The starting design is a 79-residue helical minibinder against an antibiotic biosynthesis monooxygenase from unclassified Betaproteobacteria. All structures and binding effects here are computed, not measured.

Target: MILEVAILHIKPEEMSRFEAAFPKAEAIVSSIPGYISHELQRCIETKGRYHFLIRWESVEAHMVNFRQSPKLQDFRALVGPFFAQPPVAEHFERVTASHI

Starting design: SEELEALEKELLKLQIELEELEQDIRYQERKLSEARAAGASEEKIREIEDKIAQLKREAGSVRAMIREYERLVEEAKKQ

The binder lays its first helix across the target. Its Leu12 and Ile16 rest on the target loop spanning Phe83 to Pro86, and its Glu20 reaches target Arg67 and Arg76. Farther along, its Gln23 and Tyr27 meet the target helix carrying Met63.

Each step applies swaps to the incumbent, the best binder so far. They carry forward only if the variant outperforms it.

## Step 1

I16Q+E19R changes two binder residues beside the target loop: Ile16 rests on Pro86, and Glu19 grazes Pro86 through Val88. Predicted affinity is lower. Gln16 meets target Pro87, Arg19 hydrogen-bonds to the loop backbone, and binder Arg26 pairs with target Glu90. These polar gains may not repay the loss of a hydrophobic side chain.

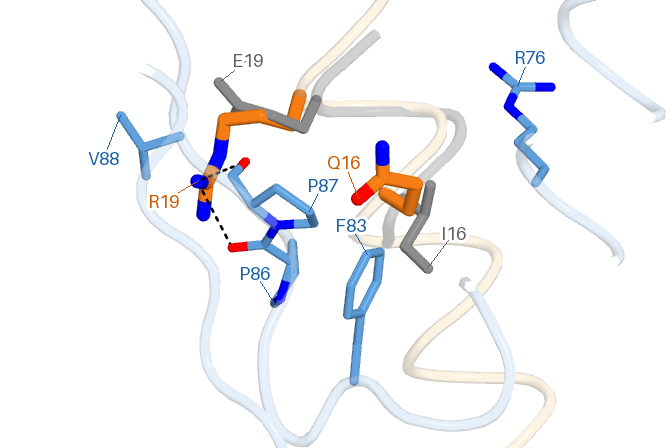
I16Q+E19R near target Pro86 and Pro87, with old side chains gray, new ones orange and target residues blue. Throughout, dashed lines are the polar contacts of just the one model drawn; a bond that most other predictions lack is treated as absent in the text.

## Step 2

D24Q+Y27N replaces Asp24, which brushes target Met63 and Arg67, and Tyr27, which covers target Val59, Glu60 and Met63 and hydrogen-bonds to Glu60. The pair is expected to hurt greatly. The binder cannot be placed reliably, perhaps because asparagine cannot stand in for the broad ring.

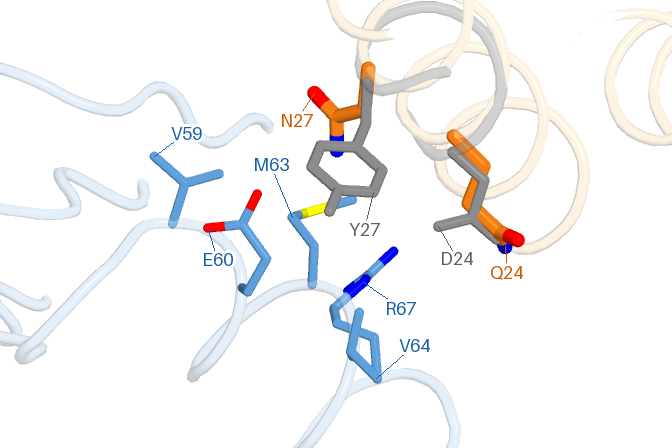
D24Q+Y27N overlaid on the earlier pose, near target Glu60, Met63 and Arg67.

## Step 3

E20Y+Q23H+Y27N alters Tyr27 along with Glu20, salt-bridged to target Arg76, and Gln23, hydrogen-bonded to the backbone of target Ala89. The variant severely underperforms in silico. No dependable binding geometry emerges, and any of the three swaps could be responsible.

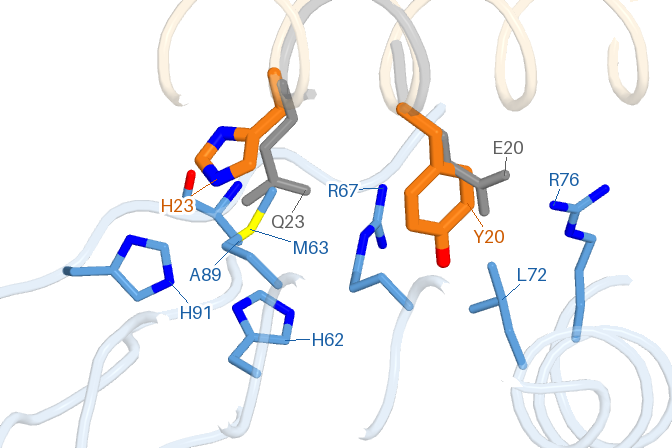
E20Y and Q23H overlaid on the earlier pose, near target Arg67, Arg76 and Ala89.

## Step 4

Q15V+I16F+Y27K changes Gln15, which skims target Pro86, Ile16, which leans on it, and Tyr27, on the target helix. Predicted affinity is far lower. The binder's placement is uncertain, so the lost tyrosine is only one suspect.

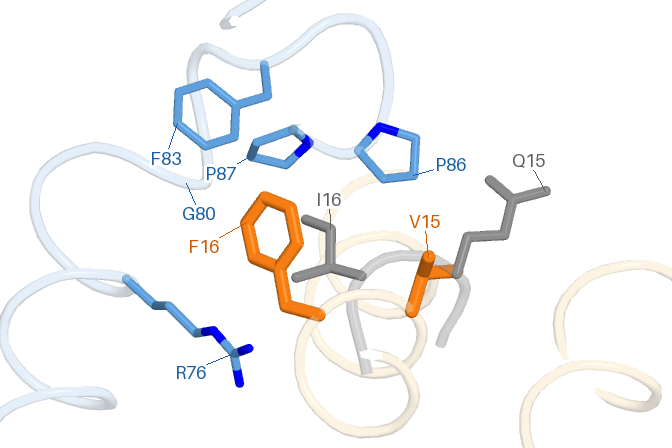
I16F and Q15V near target Phe83 and Pro86.

## Step 5

Q23M+Y27A replaces two hydrogen-bonding residues that touch target Met63. It is predicted to impair binding. Both new side chains still meet Met63, and Met23 adds target Arg67, but the bonds to target Ala89 and Glu60 vanish. Those losses and alanine's small surface probably account for the drop.

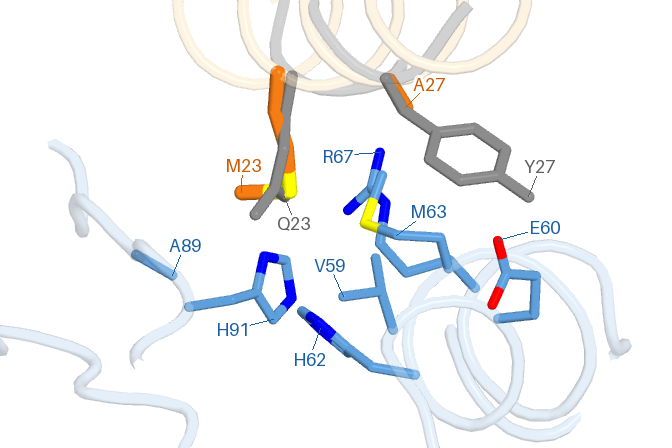
Q23M+Y27A near target Glu60, Met63, Arg67 and Ala89.

## Step 6

E19I+E20R exchanges Glu19, at the edge of the target loop, and Glu20, the partner of target Arg76. The swaps are predicted to diminish binding sharply. No trustworthy complex results. Repulsion between Arg20 and the target's arginines is a plausible cause.

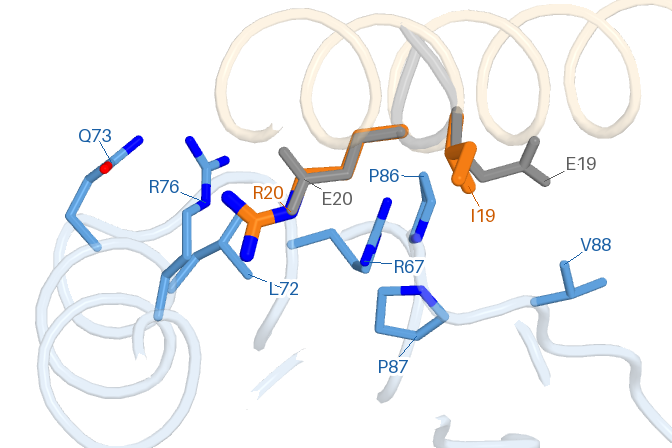
E19I+E20R overlaid on the earlier pose, near target Arg67, Arg76 and Pro86.

## Step 7

E22K+M65K+I66V spans the binder's first and second helices, at positions without lasting target contact. Predicted affinity is about the same. The new residues also stay clear, and binder Leu12 loses target Pro86 at no evident cost.

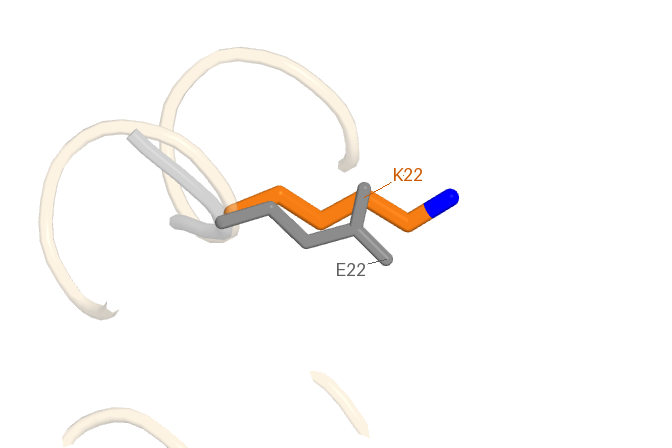
E22K, with no target residue close enough to draw.

## Step 8

E8Q neutralizes a first-helix glutamate outside the interface. The variant roughly ties the incumbent in silico, presumably because Gln8 finds no partner either.

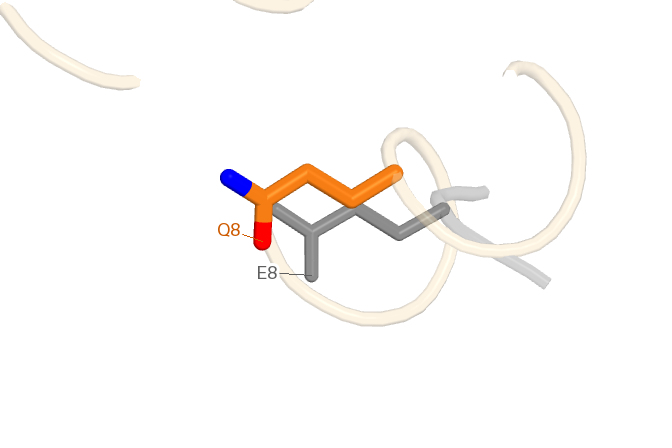
E8Q, with no target residue in drawing range.

## Step 9

L12V+K13D+E17S shortens Leu12, which lies along target Phe83 through Pro86, and replaces Lys13 and Glu17, which lack steady target partners. The set is predicted to improve binding and becomes the incumbent.

Asp13 forms a salt bridge and a backbone hydrogen bond with target Arg76, and Ser17 hydrogen-bonds to the same arginine. Val12 only grazes the loop, but binder Gln15, Ile16 and Glu20 settle against target Pro86, Phe83 and Arg76, respectively. Surrounding the arginine with oxygen-bearing partners likely helps, though no swap is isolated.

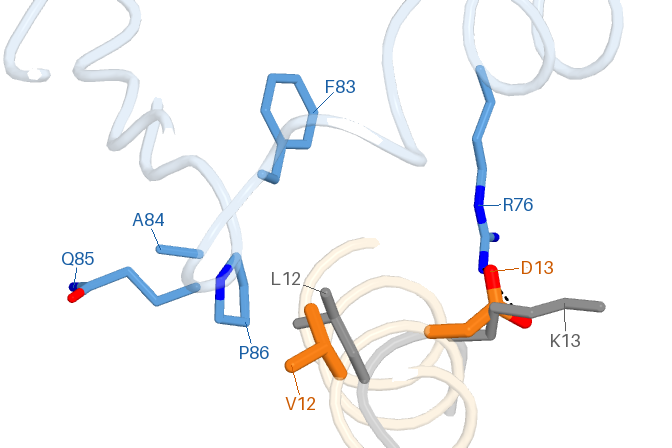
L12V and K13D near target Arg76 and Phe83 through Pro86.

## Step 10

V12W puts a large ring where valine lightly touches target Phe83, Ala84 and Gln85. It is expected to hurt. Trp12 covers more of the loop, and binder Gln23 gains a hydrogen bond to target Arg67, but binder Asp13 and Ile16 lose their hold on target Arg76. The bulk may lever the helix away from that arginine.

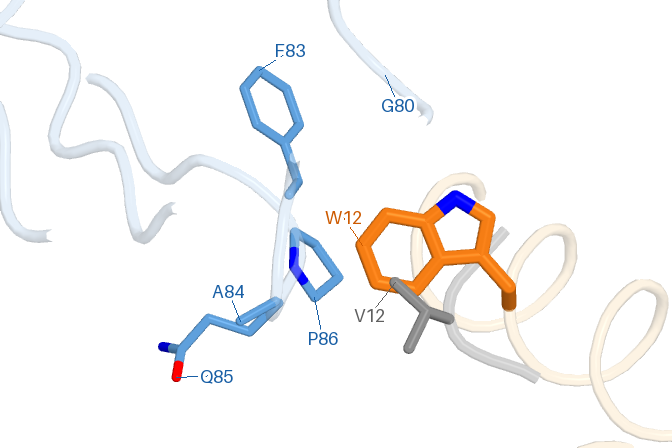
V12W near target Gly80 and Phe83 through Pro86.

## Step 11

Q15V replaces the glutamine now resting on target Pro86. Predicted affinity is much lower. Val15 keeps that contact, and binder Glu20 gains a salt bridge to target Arg67, so the contacts do not explain the fall. Valine's weak helix propensity might contribute.

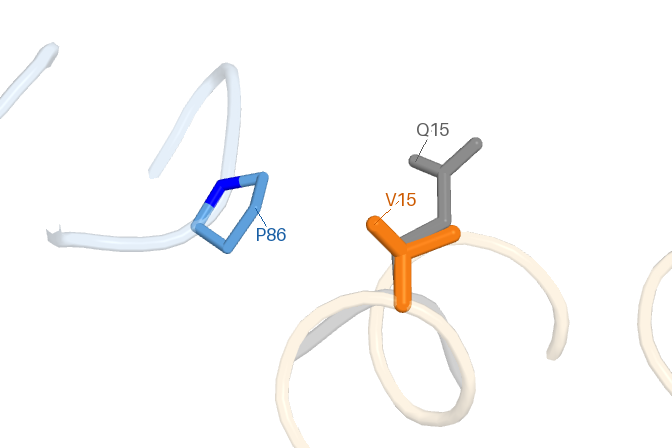
Q15V beside target Pro86.

## Step 12

E20W+Y27K changes Glu20, against target Arg67 and Arg76, and Tyr27, over target Val59, Glu60, Met63 and Val64. The pair is predicted to impair binding heavily. The docking is unresolved, possibly because a salt bridge and an aromatic contact go at once.

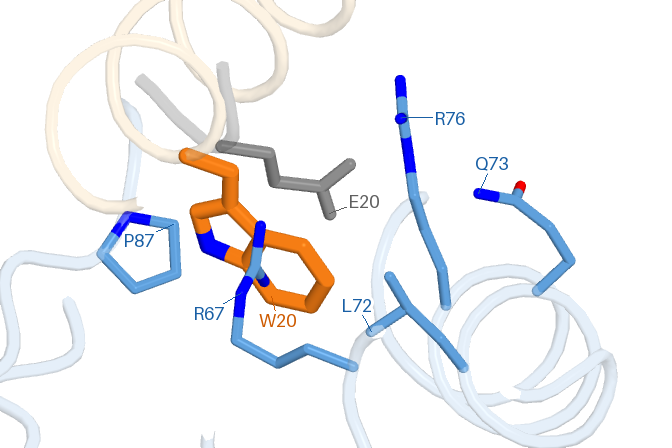
E20W overlaid on the earlier pose, near target Arg67, Leu72 and Arg76.

## Step 13

R30F replaces a first-helix arginine with no persistent target contact. Expected binding is essentially unchanged. Phe30 does not engage either, although binder Gln23 picks up a hydrogen bond to target Arg67.

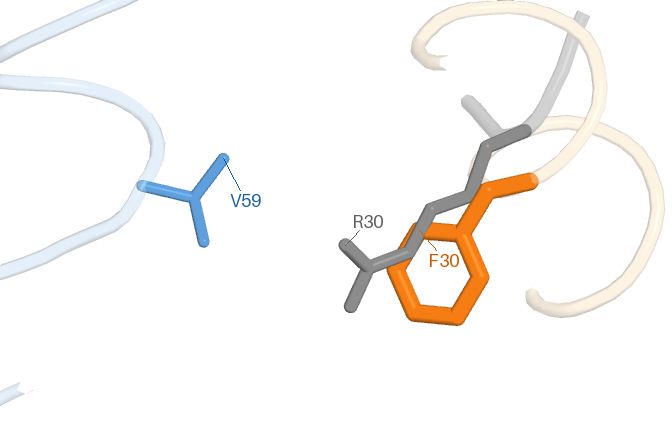
R30F with target Val59.

## Step 14

I16W enlarges a residue touching target Arg76, Phe83 and Pro86. The swap is predicted to boost binding and joins the incumbent.

Trp16 reaches Phe75, Arg76 and Gly80 on a target helix and Phe83 and Pro87 on the adjoining loop. Binder Val12 closes on target Gln85, and binder Gln23 hydrogen-bonds to target Arg67. The broad indole probably fills a space between helix and loop that isoleucine leaves partly empty.

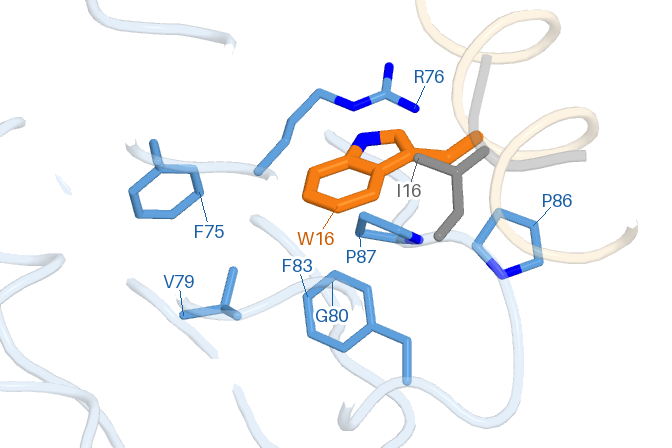
I16W among target Phe75, Arg76, Gly80, Phe83 and Pro87.

## Step 15

W16D+E20R replaces that tryptophan and the glutamate paired with target Arg76. The variant underperforms in silico by a wide margin. Its position on the target is indeterminate. Aspartate likely suits the largely nonpolar site poorly, while Arg20 would face like charges.

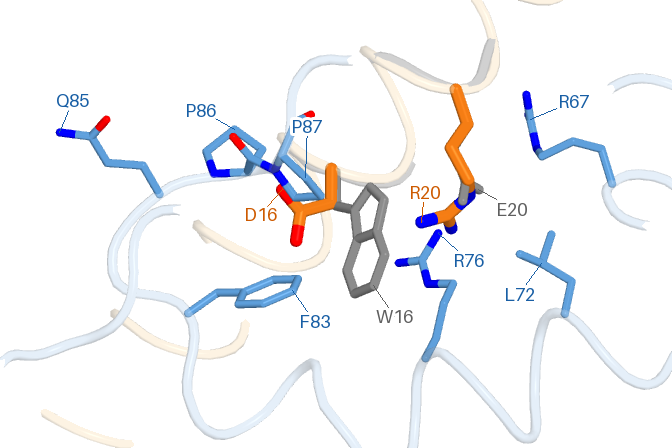
W16D+E20R overlaid on the earlier pose, near target Arg67, Arg76 and Phe83.

## Step 16

W16Q+S17Q+Q23K changes Trp16, between the target's helix and loop, Ser17, bonded to target Arg76, and Gln23, bonded to target Arg67 and Ala89. Predicted affinity is drastically lower. No reliable arrangement appears, which may reflect losing the ring and these hydrogen bonds together.

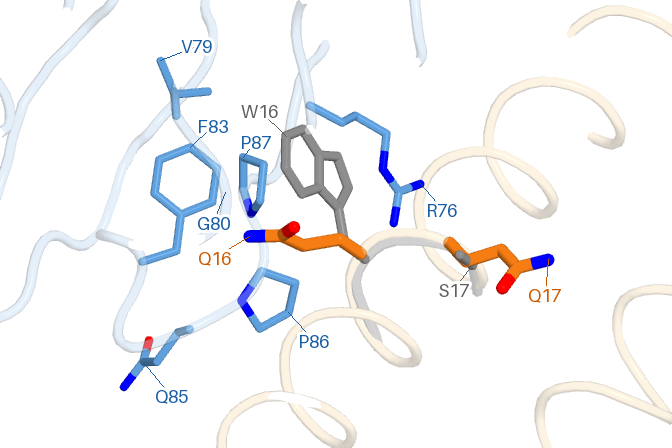
W16Q and S17Q overlaid on the earlier pose, near target Arg76, Gly80 and Phe83.

## Step 17

E19L makes a residue lying against target Pro86 nonpolar. It is predicted to diminish binding. Leu19 keeps that contact, and binder Lys9 no longer sits near the like-charged target Lys11, but binder Trp16 loses target Gly80. A less snug tryptophan may be the cost.

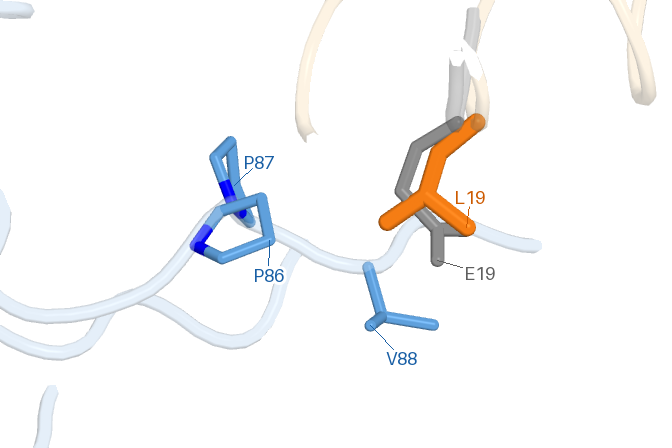
E19L near target Pro86, Pro87 and Val88.

## Step 18

E20L+E75A replaces Glu20, which touches target Arg67 and salt-bridges to Arg76, and binder Glu75, off the interface on the second helix. The variant outperforms in silico and becomes the incumbent.

Leu20 gives up the salt bridge but still lies against both arginines and keeps the backbone hydrogen bond to Arg67. Leucine may suit their aliphatic stems while binder Asp13 supplies the countercharge for Arg76. A contribution from E75A cannot be excluded.

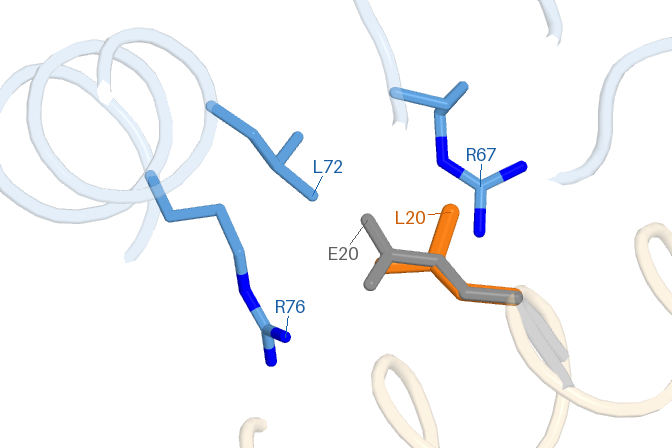
E20L near target Arg67, Leu72 and Arg76.

## Step 19

Q15K+W16I+K31R changes Gln15, on target Pro86, Trp16, spanning the target's helix and loop, and Lys31, now salt-bridged to target Glu60. The combination is expected to hurt. Lys15 keeps Pro86, but Ile16 holds only target Phe83 and Pro86, Arg31 disengages, and binder Val12 loses target Phe83. Shrinking position 16 is a likely cause, given step 14, though the lost salt bridge may matter too.

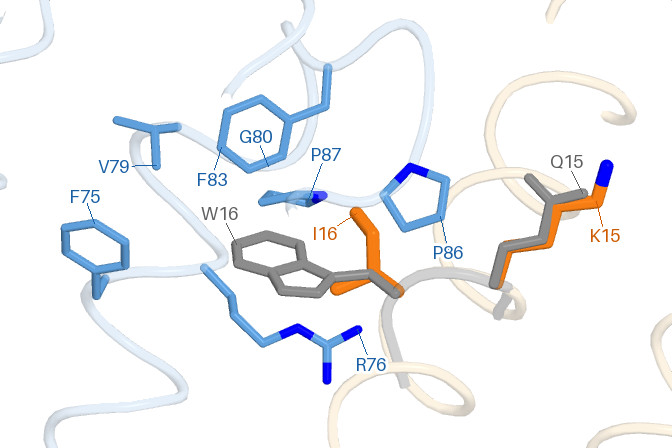
W16I and Q15K near target Phe75, Phe83 and Pro86.

## Final design

The best design comes from step 18 and carries L12V+K13D+I16W+E17S+E20L+E75A. Its predicted affinity is far higher than the starting design's, and its interface is modelled with confidence.

Final sequence: SEELEALEKELVDLQWSLELLEQDIRYQERKLSEARAAGASEEKIREIEDKIAQLKREAGSVRAMIREYERLVEAAKKQ

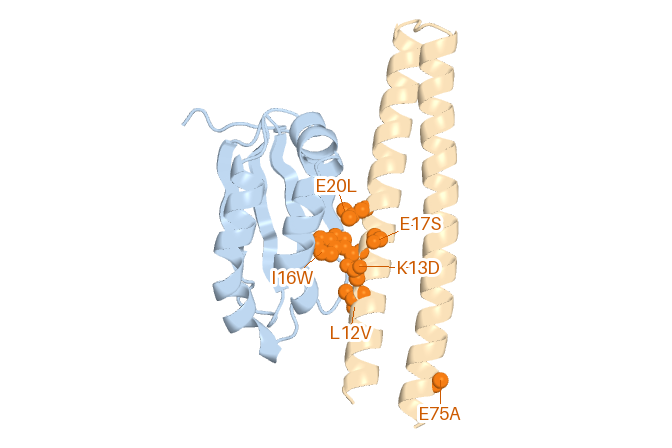
The final complex, with the target pale blue, the binder pale orange and side chains that differ from the start as orange spheres.

## What the target wants

The predictions favor an interface carried by the binder's first helix. Position 16 prefers a large aromatic, tryptophan, between target Phe75 and the Phe83 loop. An acid at 13 and a small hydrogen-bonding residue at 17 engage target Arg76, alongside a compact valine at 12, although these three are supported as a set. In that setting, leucine at 20 fits against target Arg67 and Arg76.

Farther along, the favored design keeps Gln23 for hydrogen bonds to target Arg67 and Ala89, and Tyr27 to cover the patch around target Met63. Its Asp24 and Lys31 add salt bridges to target Arg67 and Glu60, respectively.

The predictions disfavor tryptophan at 12, valine at 15 and leucine at 19, each tested alone. Every variant with a polar residue at 16, an arginine or aromatic at 20, or a replacement for Gln23 or Tyr27 also underperforms, though always in company with other swaps.